Tuning a minibinder against a universal stress protein

The target is a universal stress protein from Pseudomonadota, or possibly one domain of it. Its binding site combines a helix bearing both hydrophobic and charged side chains with nearby loops rich in proline, valine and arginine.

Target sequence: MYKHILVPTDGSKLSVKAIKTAAALAKTLGAKLMGVYVIPPYVPPVYGEAVIYVPEVTPKRYKEMTAREAKNALAAVETEAKAAGVDCKSVSVTADQAWEGIVRTAHSKSCDLIVMASHGRRGLSGLLLGSETTKVLTHSKTPVLVCR

Starting minibinder, 66 residues: QNYPRIRRYALVILEELEEKAKRQGPTPRAKRLIRQAKEALDNFQDDEASAQKAANLLSELRQELQ

Predicted structure:
Amino acid sequence: MYKHILVPTDGSKLSVKAIKTAAALAKTLGAKLMGVYVIPPYVPPVYGEAVIYVPEVTPKRYKEMTAREAKNALAAVETEAKAAGVDCKSVSVTADQAWEGIVRTAHSKSCDLIVMASHGRRGLSGLLLGSETTKVLTHSKTPVLVCR
Amino acid sequence: QNYPRIRRYALVILEELEEKAKRQGPTPRAKRLIRQAKEALDNFQDDEASAQKAANLLSELRQELQ
Repeated sequence: MYKHILVPTDGSKLSVKAIKTAAALAKTLGAKLMGVYVIPPYVPPVYGEAVIYVPEVTPKRYKEMTAREAKNALAAVETEAKAAGVDCKSVSVTADQAWEGIVRTAHSKSCDLIVMASHGRRGLSGLLLGSETTKVLTHSKTPVLVCR
Repeated sequence: QNYPRIRRYALVILEELEEKAKRQGPTPRAKRLIRQAKEALDNFQDDEASAQKAANLLSELRQELQ
């Protein structure tokens, strides 16, 4: 049934659990695995973004940092796919919100299942599901398996 | 407020400050602030509290390196 499984990652420990589940499921089903990392586009910081002083944050340095983060996060997908003997590809995509990039990638890469974590970096909010996971469930026509 | 973008901005700033610290020979306080900033960004929860904690640590680190 499922032949092409998308597994989003944000590089967090919780996403690694979802990656392991996706790889094991792909092996059992004879499916291939696709990792996706979503990068928010660079927006020139303006005066009044009170948290971070901004001249250090150039488009070039942002691109370099996000490329390194994407590579490190997606390496976990490649590692788990290799350990499971599963065919795997990875992409990074630009989108304002992670759910947008996830849903778009599932469509454009013809993925028939999304396997994702219940939350991003930490689930201390008291919510059962993080906001990005909730939005993927709301907006995706592709079946979603949420790892708790 | 795109907190995932803010986290990445903070990572860029931390990398620059860490490089500066290495060139100067970092004080024990600078080393501690770098470790704390890395931990805060690793535990970043895409909210204002996380953004403010990271900003405070980076500000203290910047001052320590002046």

All structures and binding changes here are computed predictions, not laboratory observations. Each step edits the binder's best design so far, called the template.

1. Does Arg5 to Met, with Glu48 to Asp, reduce the binder's affinity? Prediction: yes, affinity seems to fall sharply. In the template, Arg5 rests against target Pro40, Val43 and Tyr62, hydrogen-bonds to the Pro41 backbone and forms a salt bridge with Asp96. Binder Glu48 only grazes the target. The variant cannot be placed reliably, plausibly because methionine lacks arginine's polar tip, though neither edit is tested alone.

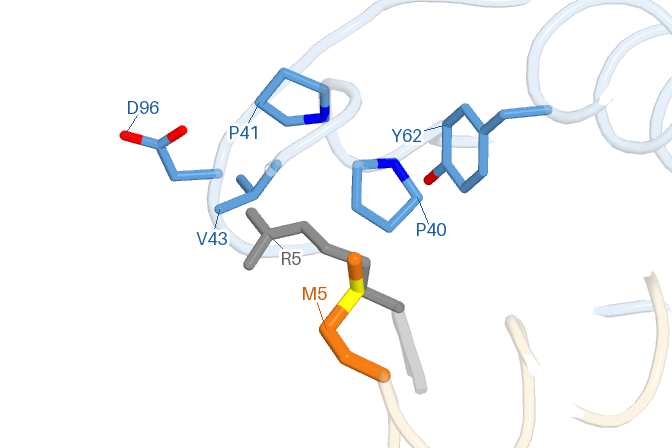
Arg5 to Met near target Pro40, Tyr62 and Asp96, with the old side chain gray, the new one orange and target residues blue. Only one of the repeated predictions is pictured each time, with dashes for its possible hydrogen bonds; the description keeps to bonds found in a majority of the models.

2. Does the Arg62 to Tyr variant bind more tightly than the template? Prediction: no, binding is weaker. This third-helix position trades a salt bridge with target Glu56 for a hydrogen bond and packing along Val54, Pro55 and Glu56. The binder shifts, and its Asn2 and Arg5 lose hydrogen bonds to the target backbone, which may outweigh the added packing.

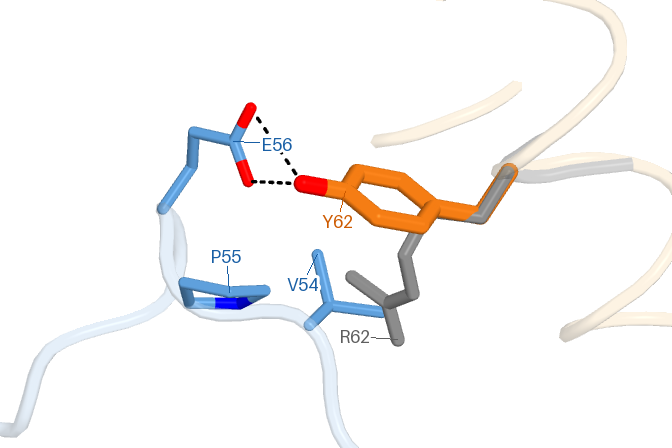
Arg62 to Tyr near target Val54, Pro55 and Glu56, with the old binder overlaid on the new pose.

3. Is Tyr9 to Ile, with Glu15 to Gln, expected to enhance or reduce affinity? Prediction: to reduce it greatly. The template's Tyr9 contacts target Tyr42, Val57, Tyr62 and the Val43 backbone, while its Glu15 pairs with target Arg68. No dependable arrangement emerges for the variant; losing either the ring or the charge could be responsible.

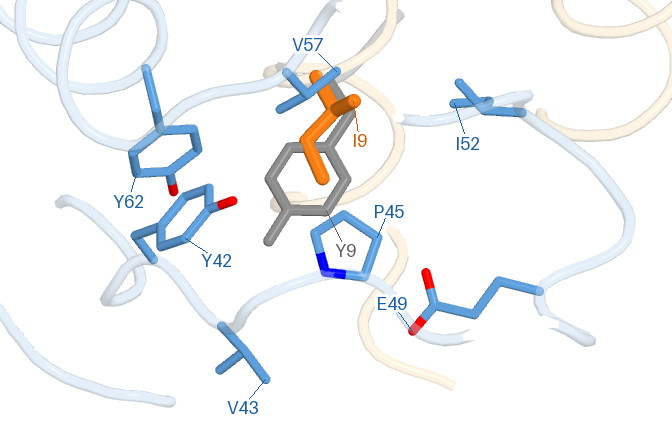
Tyr9 to Ile near target Tyr42, Val57 and Tyr62, overlaid on the earlier pose.

4. Would a variant with Pro4 to Arg and Glu48 to Met be preferred over the template? Prediction: no, the template binds far better. The original residues merely brush target Pro40 and Val51, respectively, and the variant's placement is uncertain, so contacts do not explain the loss.

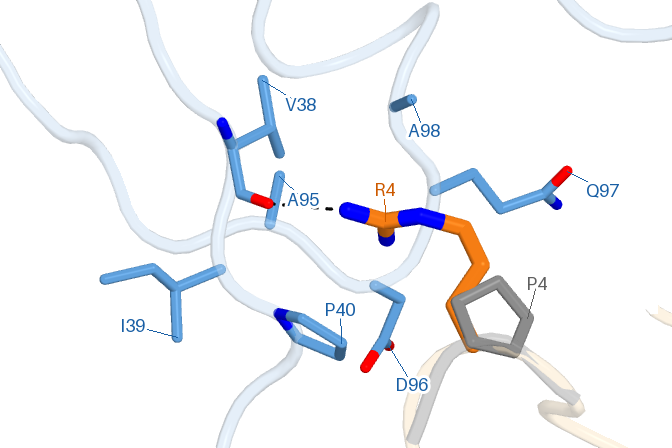
Pro4 to Arg near target Pro40 and Asp96.

5. Does Glu19 to Lys compromise binding? Prediction: it doesn't; it strengthens it. On the binder's first helix, Glu19 forms a salt bridge with target Arg61, whereas lysine finds no lasting partner. The contacts leave this gain unexplained. Lys19 joins the template.

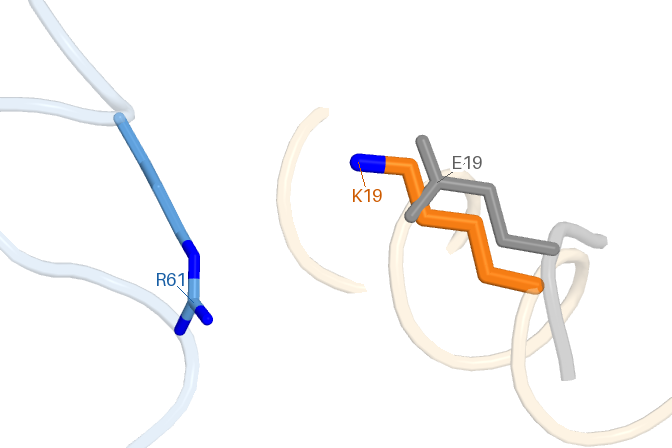
Glu19 to Lys near target Arg61.

6. Does Tyr9 to Glu reduce affinity? Prediction: yes, it seems to drop steeply. Tyrosine lies against target Tyr42, Val57 and Tyr62 and hydrogen-bonds to the Val43 backbone, while the variant has no convincing bound position. In this template, a charge may be a poor substitute for that aromatic packing.

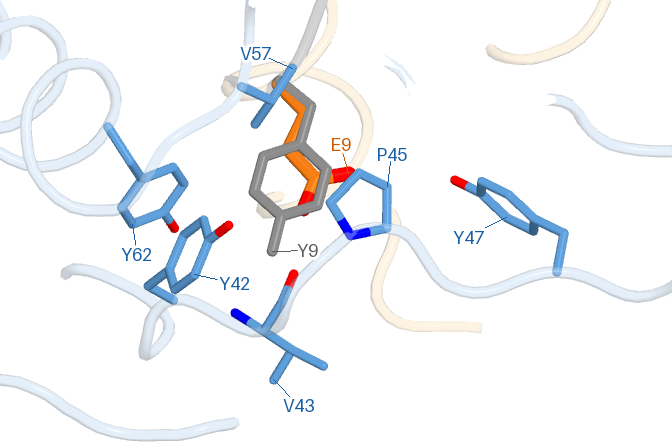
Tyr9 to Glu near target Tyr42, Val43, Val57 and Tyr62.

7. Does a variant with Arg7 to Tyr and Arg8 to Ile bind more tightly than the template? Prediction: yes, it does. Both arginines give up salt bridges to target Glu69. Binder Tyr7 still touches target Arg121, now without like charges meeting. Binder Ile8 loses arginine's hydrogen bond to target Tyr37 but nestles against Tyr62, Met65, Thr66 and Glu69. Reduced repulsion, hydrophobic packing or both may help, and both edits carry forward.

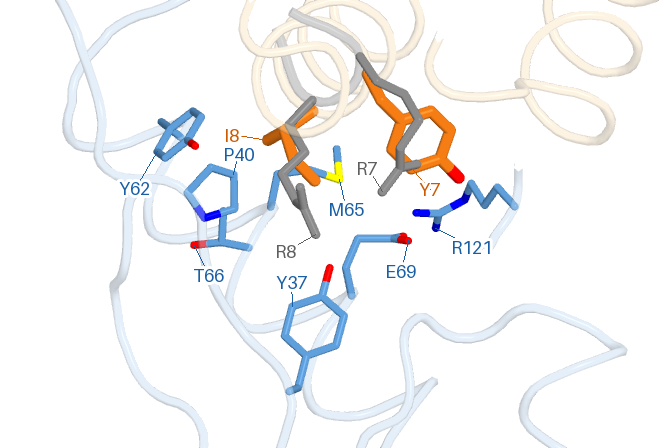
Arg7 to Tyr and Arg8 to Ile near target Tyr62, Met65, Glu69 and Arg121.

8. Is Glu15 to Asp expected to enhance or reduce affinity? Prediction: neither. The shorter acid keeps the contact with target Met65 and the salt bridge to Arg68, and adds another to Arg61 without evident benefit. The template retains Glu15.

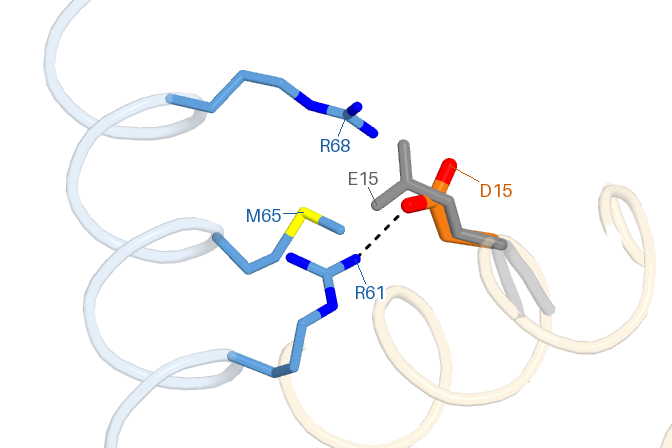
Glu15 to Asp near target Arg61, Met65 and Arg68.

9. Would Gln45 to Arg, with Ala55 to Gly, be preferred over the template? Prediction: no, neither design binds better. Binder loop position 45 loses its hydrogen bond to the backbone of target Gly123, and the new third-helix glycine only skims target Ile52. Both positions look peripheral, and the template stands.

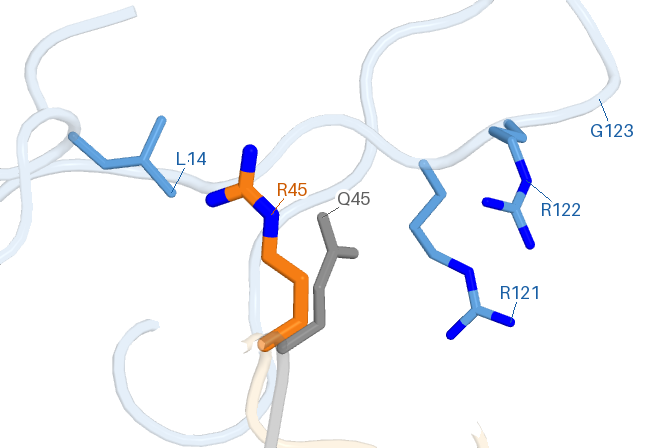
Gln45 to Arg near target Arg121, Arg122 and Gly123.

10. Does Arg5 to Trp compromise binding? Prediction: yes, severely. Here the arginine touches target Pro40, Tyr42, Val43 and Tyr62, hydrogen-bonds to the Pro41 backbone and pairs with Glu49. Tryptophan keeps only the Val43 contact, and binder Asn2 loses its hydrogen bond to target Asp96. A rigid ring apparently cannot replace a flexible chain with a charged tip.

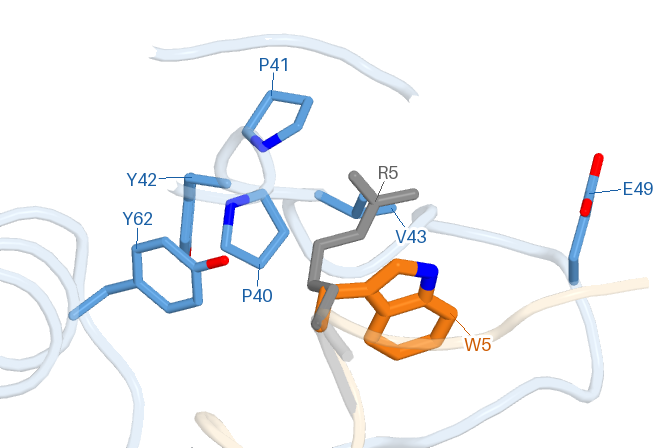
Arg5 to Trp near target Pro40, Val43, Glu49 and Tyr62.

11. Does Tyr9 to Met, with Val12 to Ile, reduce affinity? Prediction: no, it seems steady. Of tyrosine's partners, methionine retains only target Val57, while the larger isoleucine newly reaches target Tyr62. The edits could offset each other, or both could be harmless. Neither is kept.

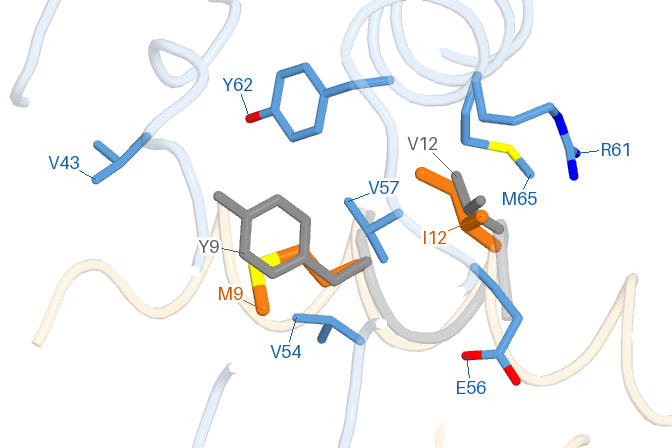
Tyr9 to Met and Val12 to Ile near target Val57, Arg61 and Tyr62.

12. Does Val12 to Ile alone give tighter binding than the template? Prediction: no, binding is essentially unchanged. Isoleucine preserves valine's contacts with target Glu56, Val57, Arg61 and Met65 and adds Tyr62, while binder Glu15 loses touch with target Met65. This suggests that the methionine in step 11 needs little compensation. The template keeps Val12.

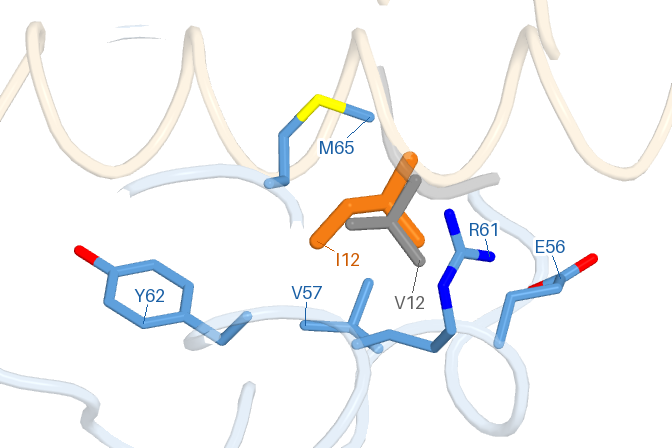
Val12 to Ile near target Val57, Tyr62 and Met65.

13. Is Tyr9 to Arg, with Gln45 to Phe, expected to enhance or reduce affinity? Prediction: to reduce it. Arginine keeps most of tyrosine's contacts, losing target Tyr42 but gaining a salt bridge to Glu49. Phenylalanine exchanges the hydrogen bond to target Gly123 for packing against Arg121 and Arg122. These contacts offer no clear cause, and neither edit can be singled out.

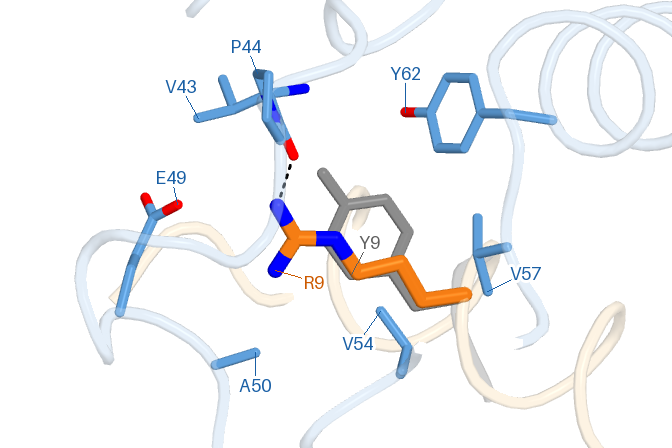
Tyr9 to Arg near target Val43, Glu49, Val57 and Tyr62.

14. Would Leu11 to Ile, with Leu17 to Met, be preferred over the template? Prediction: no, the template binds better. Binder Leu11 spans target Met65 and Glu69, but isoleucine reaches only Met65. Binder position 17 hardly meets target Glu56 either way. Branching nearer the backbone may fit position 11 less well, although the methionine could also contribute.

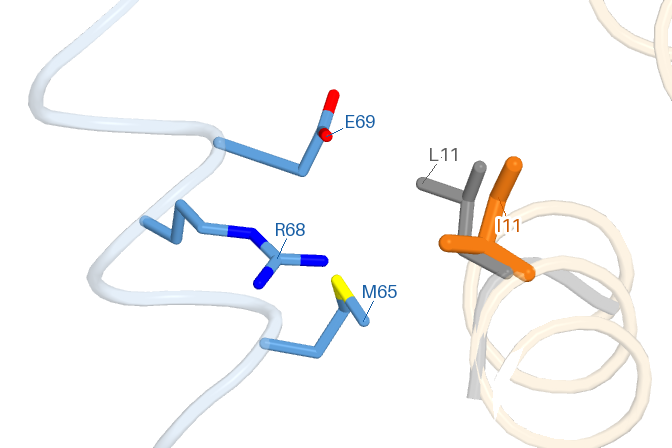
Leu11 to Ile near target Met65, Arg68 and Glu69.

15. Does Ile13 to Met, with Asp46 to Asn, compromise binding? Prediction: no, binding is intact. Methionine keeps target Val54 and swaps Val57 for Ile52, while the binder's loop position 46 loosens its contact with target Arg121. One hydrophobic contact seems to substitute for another. The template is unchanged.

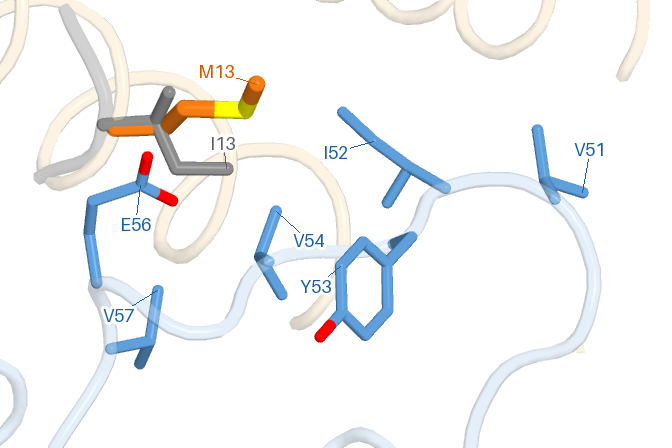
Ile13 to Met near target Ile52, Val54 and Val57.

16. Does Tyr7 to Arg, with Tyr9 to Glu, reduce affinity? Prediction: no, it seems to increase, and both edits enter the template. Binder Arg7 regains its salt bridge to target Glu69, despite the like charge of nearby Arg121. Binder Glu9 still leans on target Val57 and Tyr62 but loses Tyr42 and the hydrogen bond to Val43. This design differs from the step 6 variant only in having Ile8 instead of Arg8, so the acid's fate appears to depend on its neighbor.

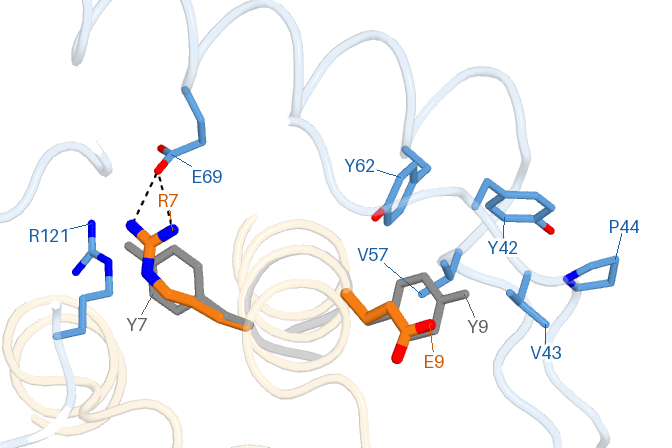
Tyr7 to Arg and Tyr9 to Glu near target Val57, Tyr62, Glu69 and Arg121.

17. Does a variant with Glu9 to Ile and Glu16 to Gln bind more tightly than the template? Prediction: no, binding is about the same. Isoleucine keeps target Tyr62 but not Val57. Glutamine replaces the salt bridge to target Arg61 with a hydrogen bond, which may be enough. Neither edit is adopted.

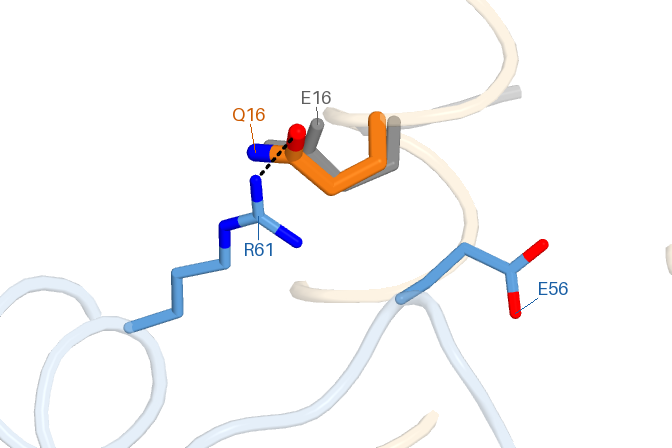
Glu16 to Gln near target Glu56 and Arg61.

18. Is Glu16 to Met, with Phe44 to Gln, expected to enhance or reduce affinity? Prediction: to reduce it. Methionine still lies against target Glu56 and Arg61 but forms no salt bridge. Binder loop position 44 moves from the fringe of target Arg121 to touch Lys13. Leaving Arg61 without this polar partner is a plausible cost, though the edits are not separated.

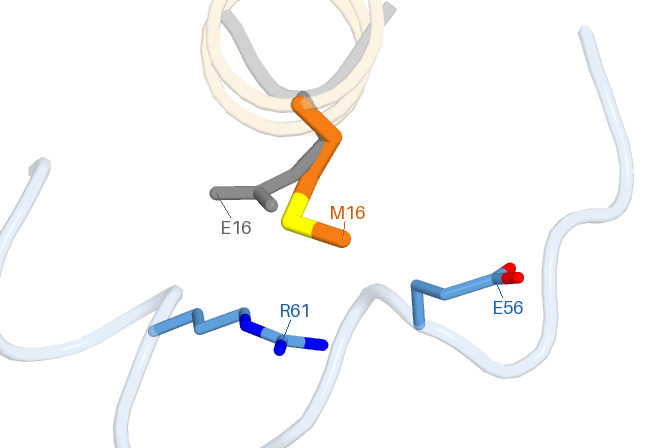
Glu16 to Met near target Glu56 and Arg61.

The best design comes from step 16 and is predicted to bind far better than the start. Its net edits are Arg8 to Ile, Tyr9 to Glu and Glu19 to Lys.

Final sequence: QNYPRIRIEALVILEELEKKAKRQGPTPRAKRLIRQAKEALDNFQDDEASAQKAANLLSELRQELQ

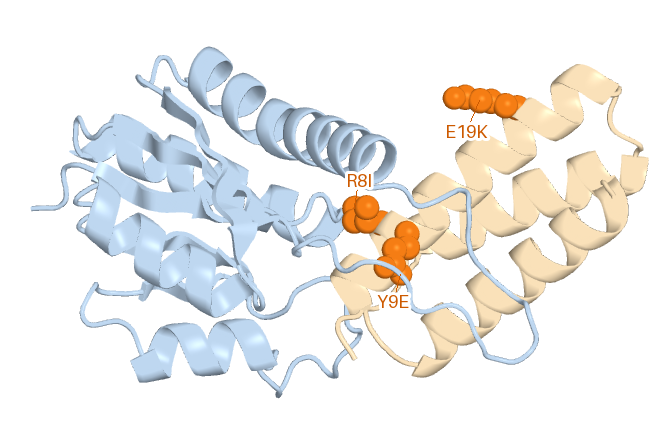
The final complex, with the target pale blue, the binder pale orange and side chains that differ from the start as orange spheres.

The predictions favor a binder whose first helix lays a hydrophobic face across target Val54, Val57, Tyr62 and Met65. On the binder, that means isoleucine at 8, probably leucine at 11, valine or isoleucine at 12, and isoleucine or methionine at 13. Position 9 depends on context: designs that drop tyrosine fare badly beside Arg8, whereas methionine, glutamate and isoleucine all appear acceptable beside Ile8.

Around that face, the predictions favor binder Arg5 against the target's Pro40 loop, an acid at 15 for target Arg68, glutamate or glutamine at 16 for target Arg61, and arginine at 62 for target Glu56. Binder position 7 accommodates arginine or tyrosine, and lysine outperforms glutamate at 19. They argue against hydrophobic replacements for binder Arg5, against tyrosine at 62 and, less certainly, against methionine at 16, arginine at 9, or arginine at 4 together with methionine at 48.